# Nanobody substitutions against a thioester reductase domain

The target is a thioester reductase (TE) domain-containing protein from Acidobacteriota.

Target sequence: MADFTETIFLTGFPGFIAERLVERLATEEKQFFLLVQSQFVEKATDAIERIAAGTGTPLENFALIEGDITLPHLGISDEDLNDISGEITSVFHLAAVYDLAVDKETAFRVNLEGTRNVNDFCRKLPNLRRYNYISTCYVAGKRRLSK

Starting nanobody, numbered sequentially: QVQLVESGGGLVQAGDSLRLSCAASGRTSSLYAMAWFRQAPGKEREFVAAIRLSRGTTYYADSVRGRFTISKDNAKNTVNLRMNSLKSEDTAIYYCAATRLISSYSIPRPELYHYWGQGTQVTVSS

Every structure and outcome here comes from computation, not measurement.

## H114T

Is H114T expected to make this binder stickier?

Prediction: Yes, stickier. In the binder's CDR3, H114 rests against target T45. Threonine keeps that contact and adds target V41 and E42, suggesting that a compact, branched side chain fits this helix better. Binder Y115 also settles against T45, although binder S104 loses a hydrogen bond to target D80. This mutant becomes the incumbent, the best design so far.

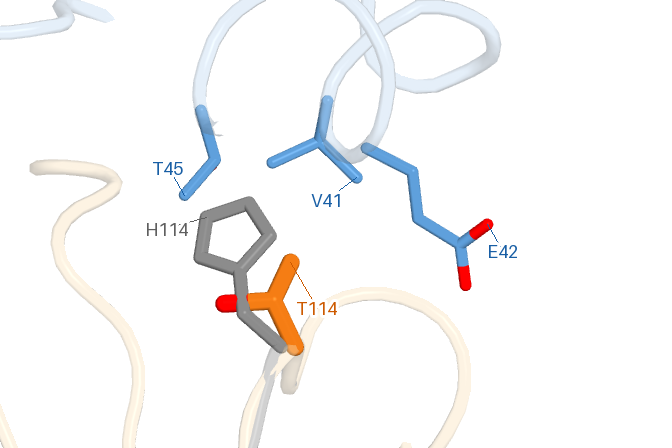
H114T near target V41, E42 and T45, with the old binder overlaid on the new pose: old side chain gray, new orange, target residues blue. Throughout, dashed lines are the polar contacts of just the one model drawn; the description keeps to bonds found in a majority of the models.

## R27W + S29G

What is the predicted binding consequence of R27W + S29G?

Prediction: Decline, and a large one. In CDR1, R27 hydrogen-bonds to the backbone of target E49 and lies against L59, while S29 hydrogen-bonds to target E60. Neither replacement holds a steady contact. The pose shifts, and binder R100 loses its salt bridge to E49. Either substitution could be responsible.

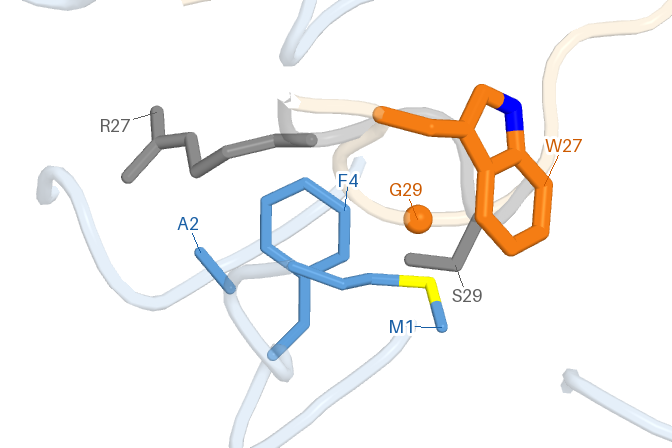
R27W + S29G with target M1, A2 and F4, the old binder overlaid on the new pose.

## Y105K

Is Y105K predicted to be affinity-enhancing, affinity-reducing or affinity-neutral?

Prediction: Affinity-enhancing. In CDR3, Y105 leans on target S77. Lysine preserves that contact and adds a hydrogen bond to the backbone of target G75. Next door, binder S104 trades a hydrogen bond with target E79 for bonds to S77 and D80. A flexible, positive side chain plausibly suits this loop and its acidic surroundings. Y105K joins the incumbent.

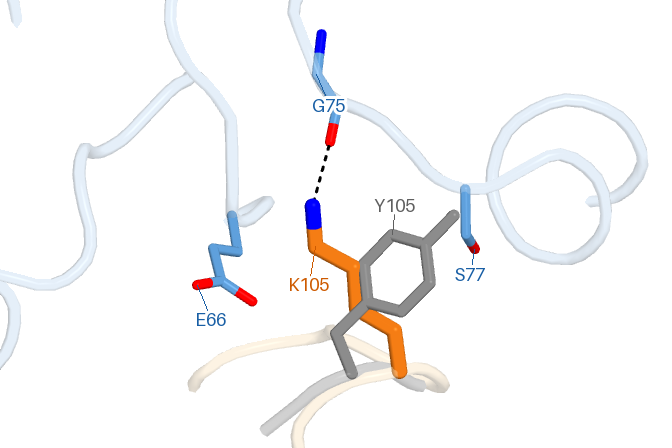
Y105K with target E66, G75 and S77.

## Y115H

Would the Y115H mutant be expected to bind better or worse than the incumbent?

Prediction: Much worse. Binder Y115, in CDR3, packs against target T45 and hydrogen-bonds to E49. Histidine only grazes E49, and neighboring binder T114 loses its hold on target V41 and E42. The shorter ring seems unable to span the same stretch of helix.

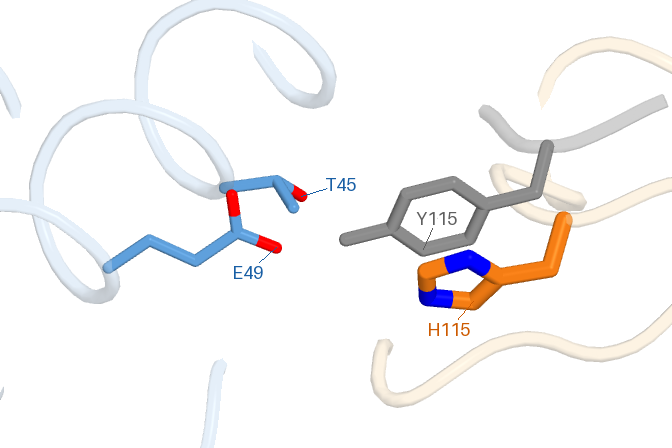
Y115H with target T45 and E49.

## Y115T

Should the modelled binder bind better or worse after Y115T?

Prediction: Worse, by a wide margin. Threonine makes no lasting target contact in place of tyrosine's grip on target T45 and E49. It still offers a hydroxyl, but probably cannot reach E49 without the ring to carry it there.

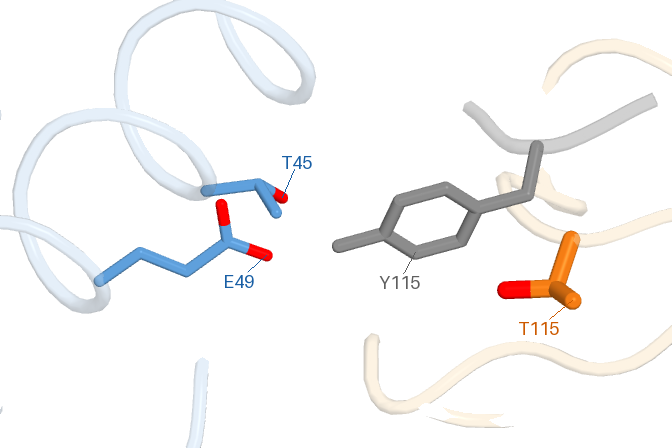
Y115T with target T45 and E49.

## R100G + L101P

Does R100G + L101P make the modelled binder stickier?

Prediction: No, far less sticky. In CDR3, R100 forms a salt bridge with target E49, and L101 nestles against target V41, L64, I65 and E66. The mutant has no reliable docking position. Glycine removes a charge and proline constrains the backbone, but this pair cannot separate those effects.

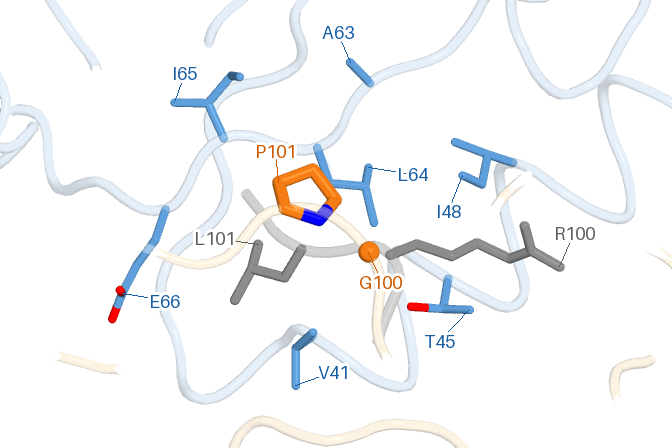
R100G + L101P overlaid on the incumbent's pose, with target V41, T45, I48, A63, L64, I65 and E66.

## S104R

What verdict describes the predicted effect of S104R on binding?

Prediction: Decline, a steep one. Binder S104 hydrogen-bonds to target S77 and D80, reaches D80 through a backbone bond too, and touches E79. With arginine, the binder cannot be placed with confidence. A positive charge looks attractive beside these acids, but the site may be too tight for so long a side chain.

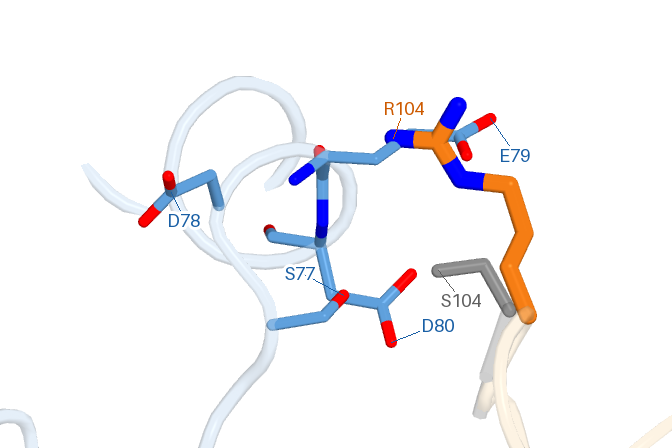
S104R overlaid on the incumbent's pose, with target S77, D78, E79 and D80.

## R52K + S106A

Does R52K + S106A come out as affinity-enhancing, affinity-reducing or affinity-neutral?

Prediction: Strongly affinity-reducing. In CDR2, R52 forms salt bridges with target E79 and D83, whereas lysine keeps only E79. In CDR3, alanine gives up S106's hydrogen bond to target E66. Binder R55 also loses its bridge to E79. Arginine's broad charged tip and serine's hydroxyl may both matter, though neither is tested alone here.

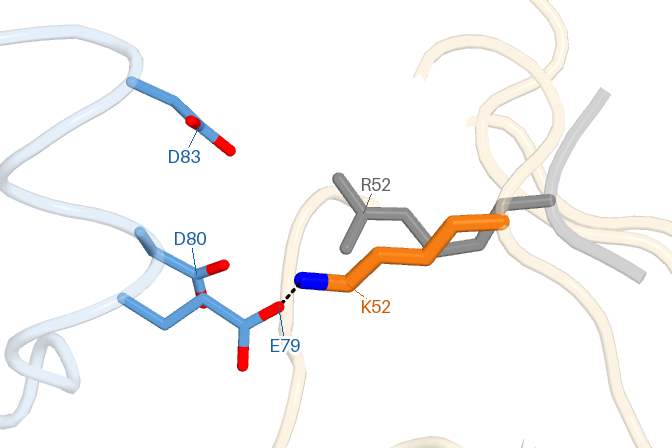
R52K with target E79, D80 and D83.

## I102L + S103H

Is the I102L + S103H mutant predicted to bind better or worse than the incumbent?

Prediction: Far worse. Binder I102 pairs its backbone with target L64 and E66, much like an added β-strand, and packs against I65. Binder S103 hydrogen-bonds to E66. The mutant yields no trustworthy pose. Leucine favors strands less than isoleucine does, and histidine is much bulkier than serine, so either could upset this CDR3 segment.

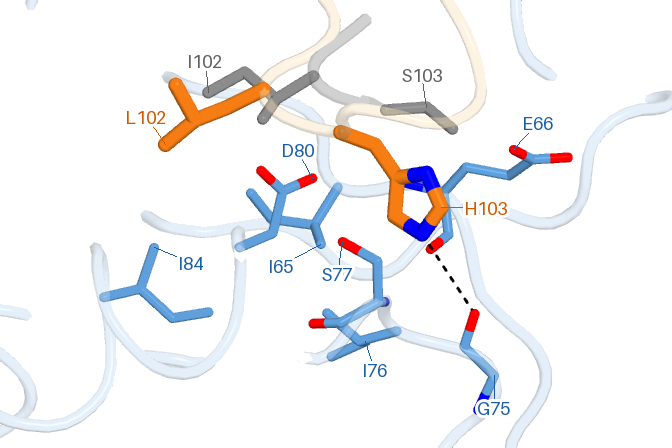
I102L + S103H with target I65, E66, G75, I76, S77, D80 and I84.

## S106R

After S106R, is binding expected to be better or worse?

Prediction: Much worse. Arginine replaces serine's hydrogen bond to target E66 with packing and a salt bridge. However, binder R109 loses its own bridge to E66, binder R55 lets go of target E79, and binder Y115 leaves target T45. The new arginine may simply displace an existing partner while unsettling the wider interface.

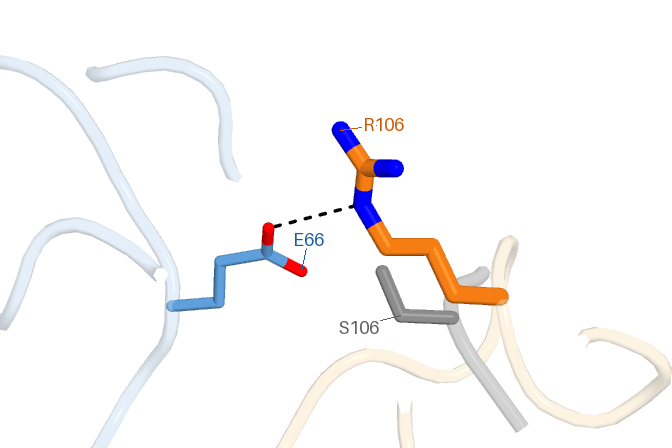
S106R with target E66.

## S103N

Is the binder predicted to be stickier with S103N?

Prediction: No, much less sticky. Like serine, asparagine touches and hydrogen-bonds to target E66. The losses lie elsewhere: hydrogen bonds from binder K105 to target G75 and from binder S106 to E66 disappear, as does binder R55's bridge to target E79. Even modest extra bulk may push the loop out of position.

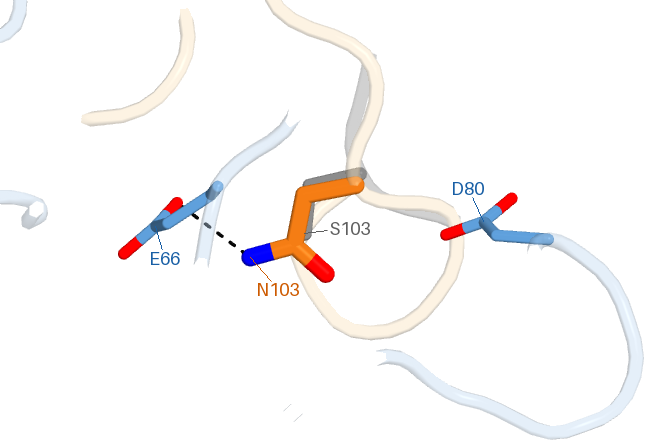
S103N with target E66 and D80.

## L101P

How does L101P affect predicted binding?

Prediction: Decline, and it is severe. Even with binder R100 intact, proline leaves no convincing pose. It removes leucine's packing against target V41, L64, I65 and E66, and probably distorts the adjacent backbone pairing of binder I102. L101P alone could therefore explain the earlier R100G + L101P result, leaving R100G's effect unknown.

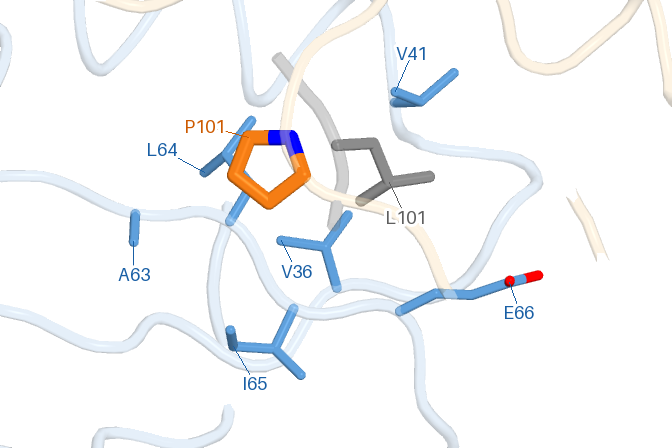
L101P overlaid on the incumbent's pose, with target V36, V41, A63, L64, I65 and E66.

## Y115S

Which predicted category fits Y115S: affinity-enhancing, affinity-reducing or affinity-neutral?

Prediction: Sharply affinity-reducing. Serine holds neither of tyrosine's partners, target T45 and E49. Salt bridges from binder R100 to E49 and from binder R55 to target E79 vanish too. Together with histidine and threonine, this suggests that position 115 needs tyrosine's combination of ring and far-reaching hydroxyl.

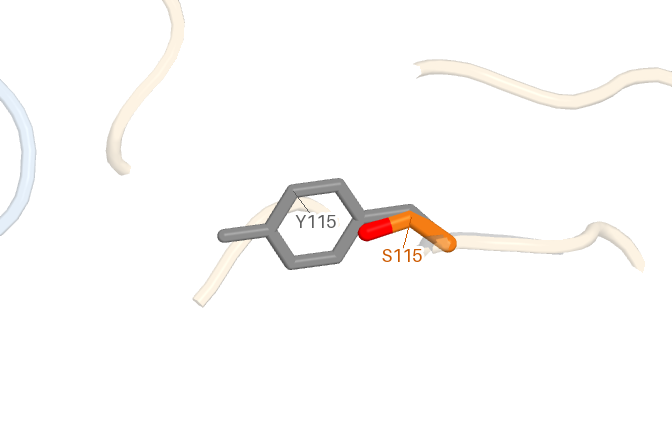
Y115S, with the old binder overlaid on the new pose and no target residue near enough to draw.

## E111G + L112I

Would the E111G + L112I mutant be expected to bind better or worse than the incumbent?

Prediction: Better. These CDR3 residues sit at the fringe: E111 brushes target V41, and L112 brushes V41 and E66. Both replacements lightly touch target S38 and V41, so the contacts do not explain the gain. Removing a negative charge near an acidic surface could help, as could a change in loop shape, but neither substitution can be credited alone. Both enter the incumbent.

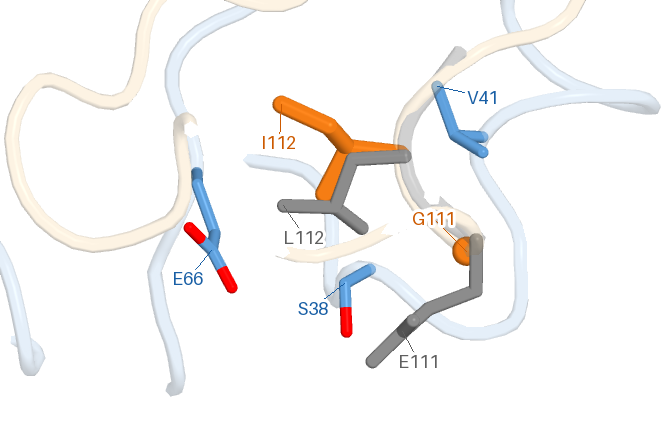
E111G + L112I with target S38, V41 and E66.

## L31N + S104E

Should predicted binding be better or worse after L31N + S104E?

Prediction: Worse. In CDR1, L31 has no stable target contact, while asparagine skims target Q31, F33, I84 and E87 in a different pose. Glutamate at binder position 104 abandons serine's hydrogen bonds to target S77 and D80 and puts a negative charge near D80. Repulsion is a plausible cause, though L31N may contribute.

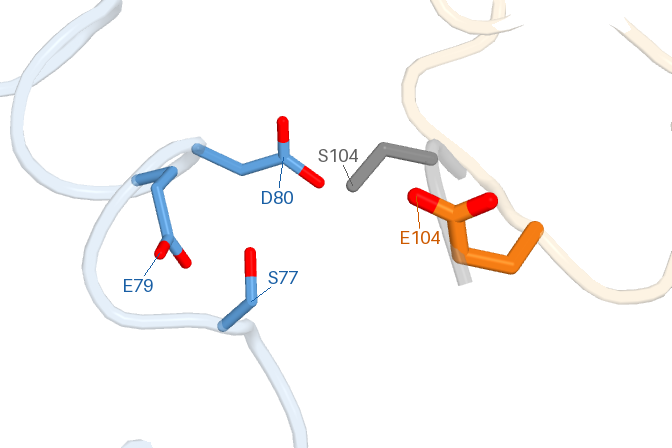
S104E with target S77, E79 and D80.

## R100N + T114H

Does R100N + T114H make the binder stickier in the model?

Prediction: No, far less sticky. Binder R100 bridges to target E49 and lies against L59, whereas asparagine hydrogen-bonds to target T45 instead. The restored binder H114 still touches target V41 and E42, but binder Y115 loses its packing on T45. Both the missing salt bridge and the reversal of an earlier gain could contribute.

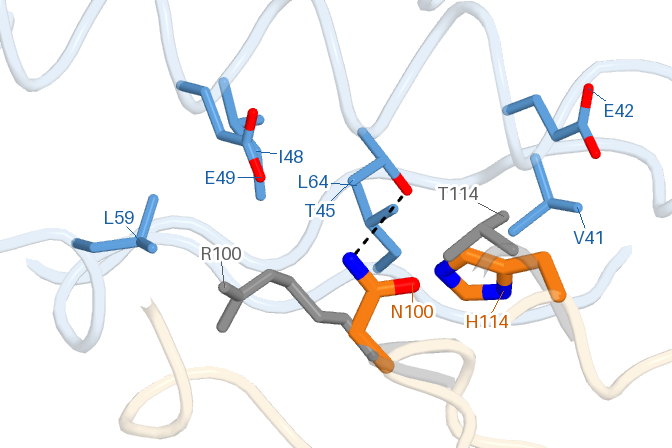
R100N + T114H with target V41, E42, T45, I48, E49, L59 and L64.

## S104H

What verdict sums up the predicted binding consequence of S104H?

Prediction: Decline. Histidine touches and hydrogen-bonds to target E79 but forfeits serine's bonds to S77 and D80. Mutants with arginine, glutamate or histidine here all fall behind, which suggests that a small hydroxyl-bearing side chain matters more than charge.

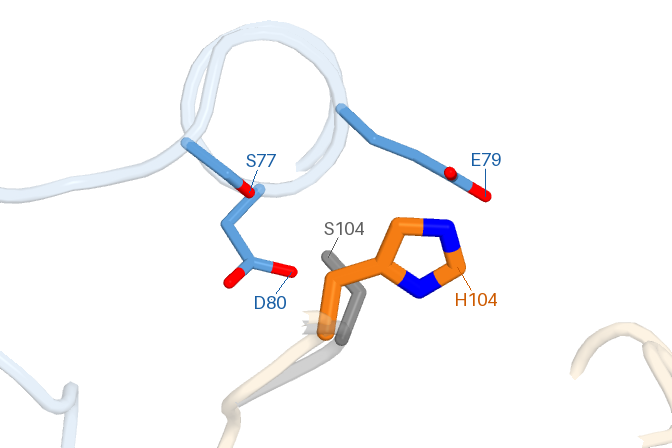
S104H with target S77, E79 and D80.

## What this target wants from a binder

The best design carries H114T + Y105K + E111G + L112I. It is predicted to bind far better than the starting nanobody, with a confidently modelled interface.

Final sequence: QVQLVESGGGLVQAGDSLRLSCAASGRTSSLYAMAWFRQAPGKEREFVAAIRLSRGTTYYADSVRGRFTISKDNAKNTVNLRMNSLKSEDTAIYYCAATRLISSKSIPRPGIYTYWGQGTQVTVSS

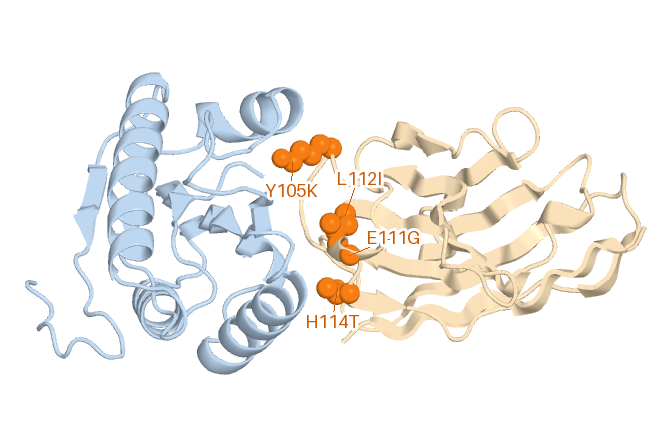
The final complex, with the target pale blue, the binder pale orange and side chains that differ from the start as orange spheres.

The predictions favor a CDR3 lying along target L64 to E66, with hydrophobic L101 and I102 supplying packing and I102 pairing backbones. Small serines suit binder positions 103 and 106, which bond to target E66, and 104, which bonds to S77 and D80. Lysine at 105 reaches the backbone of target G75.

Against the target's V41 to E49 helix, they favor compact threonine at binder position 114 and tyrosine at 115. The nearby G111 and I112 are supported only as a pair.

Binder arginines meet the target's acids: R52 and R55 at E79 and D83, R100 at E49, and R109 at E66. In CDR1, R27 rests on target L59 and S29 bonds to E60. Evidence for keeping these comes from modelled contacts and paired substitutions, so it is less direct.

The predictions argue against proline at binder position 101, larger side chains at 103, 104 or 106, and shorter ones at 115. Although this surface is acidic, added positive charge appears to help only where it fits without displacing existing contacts.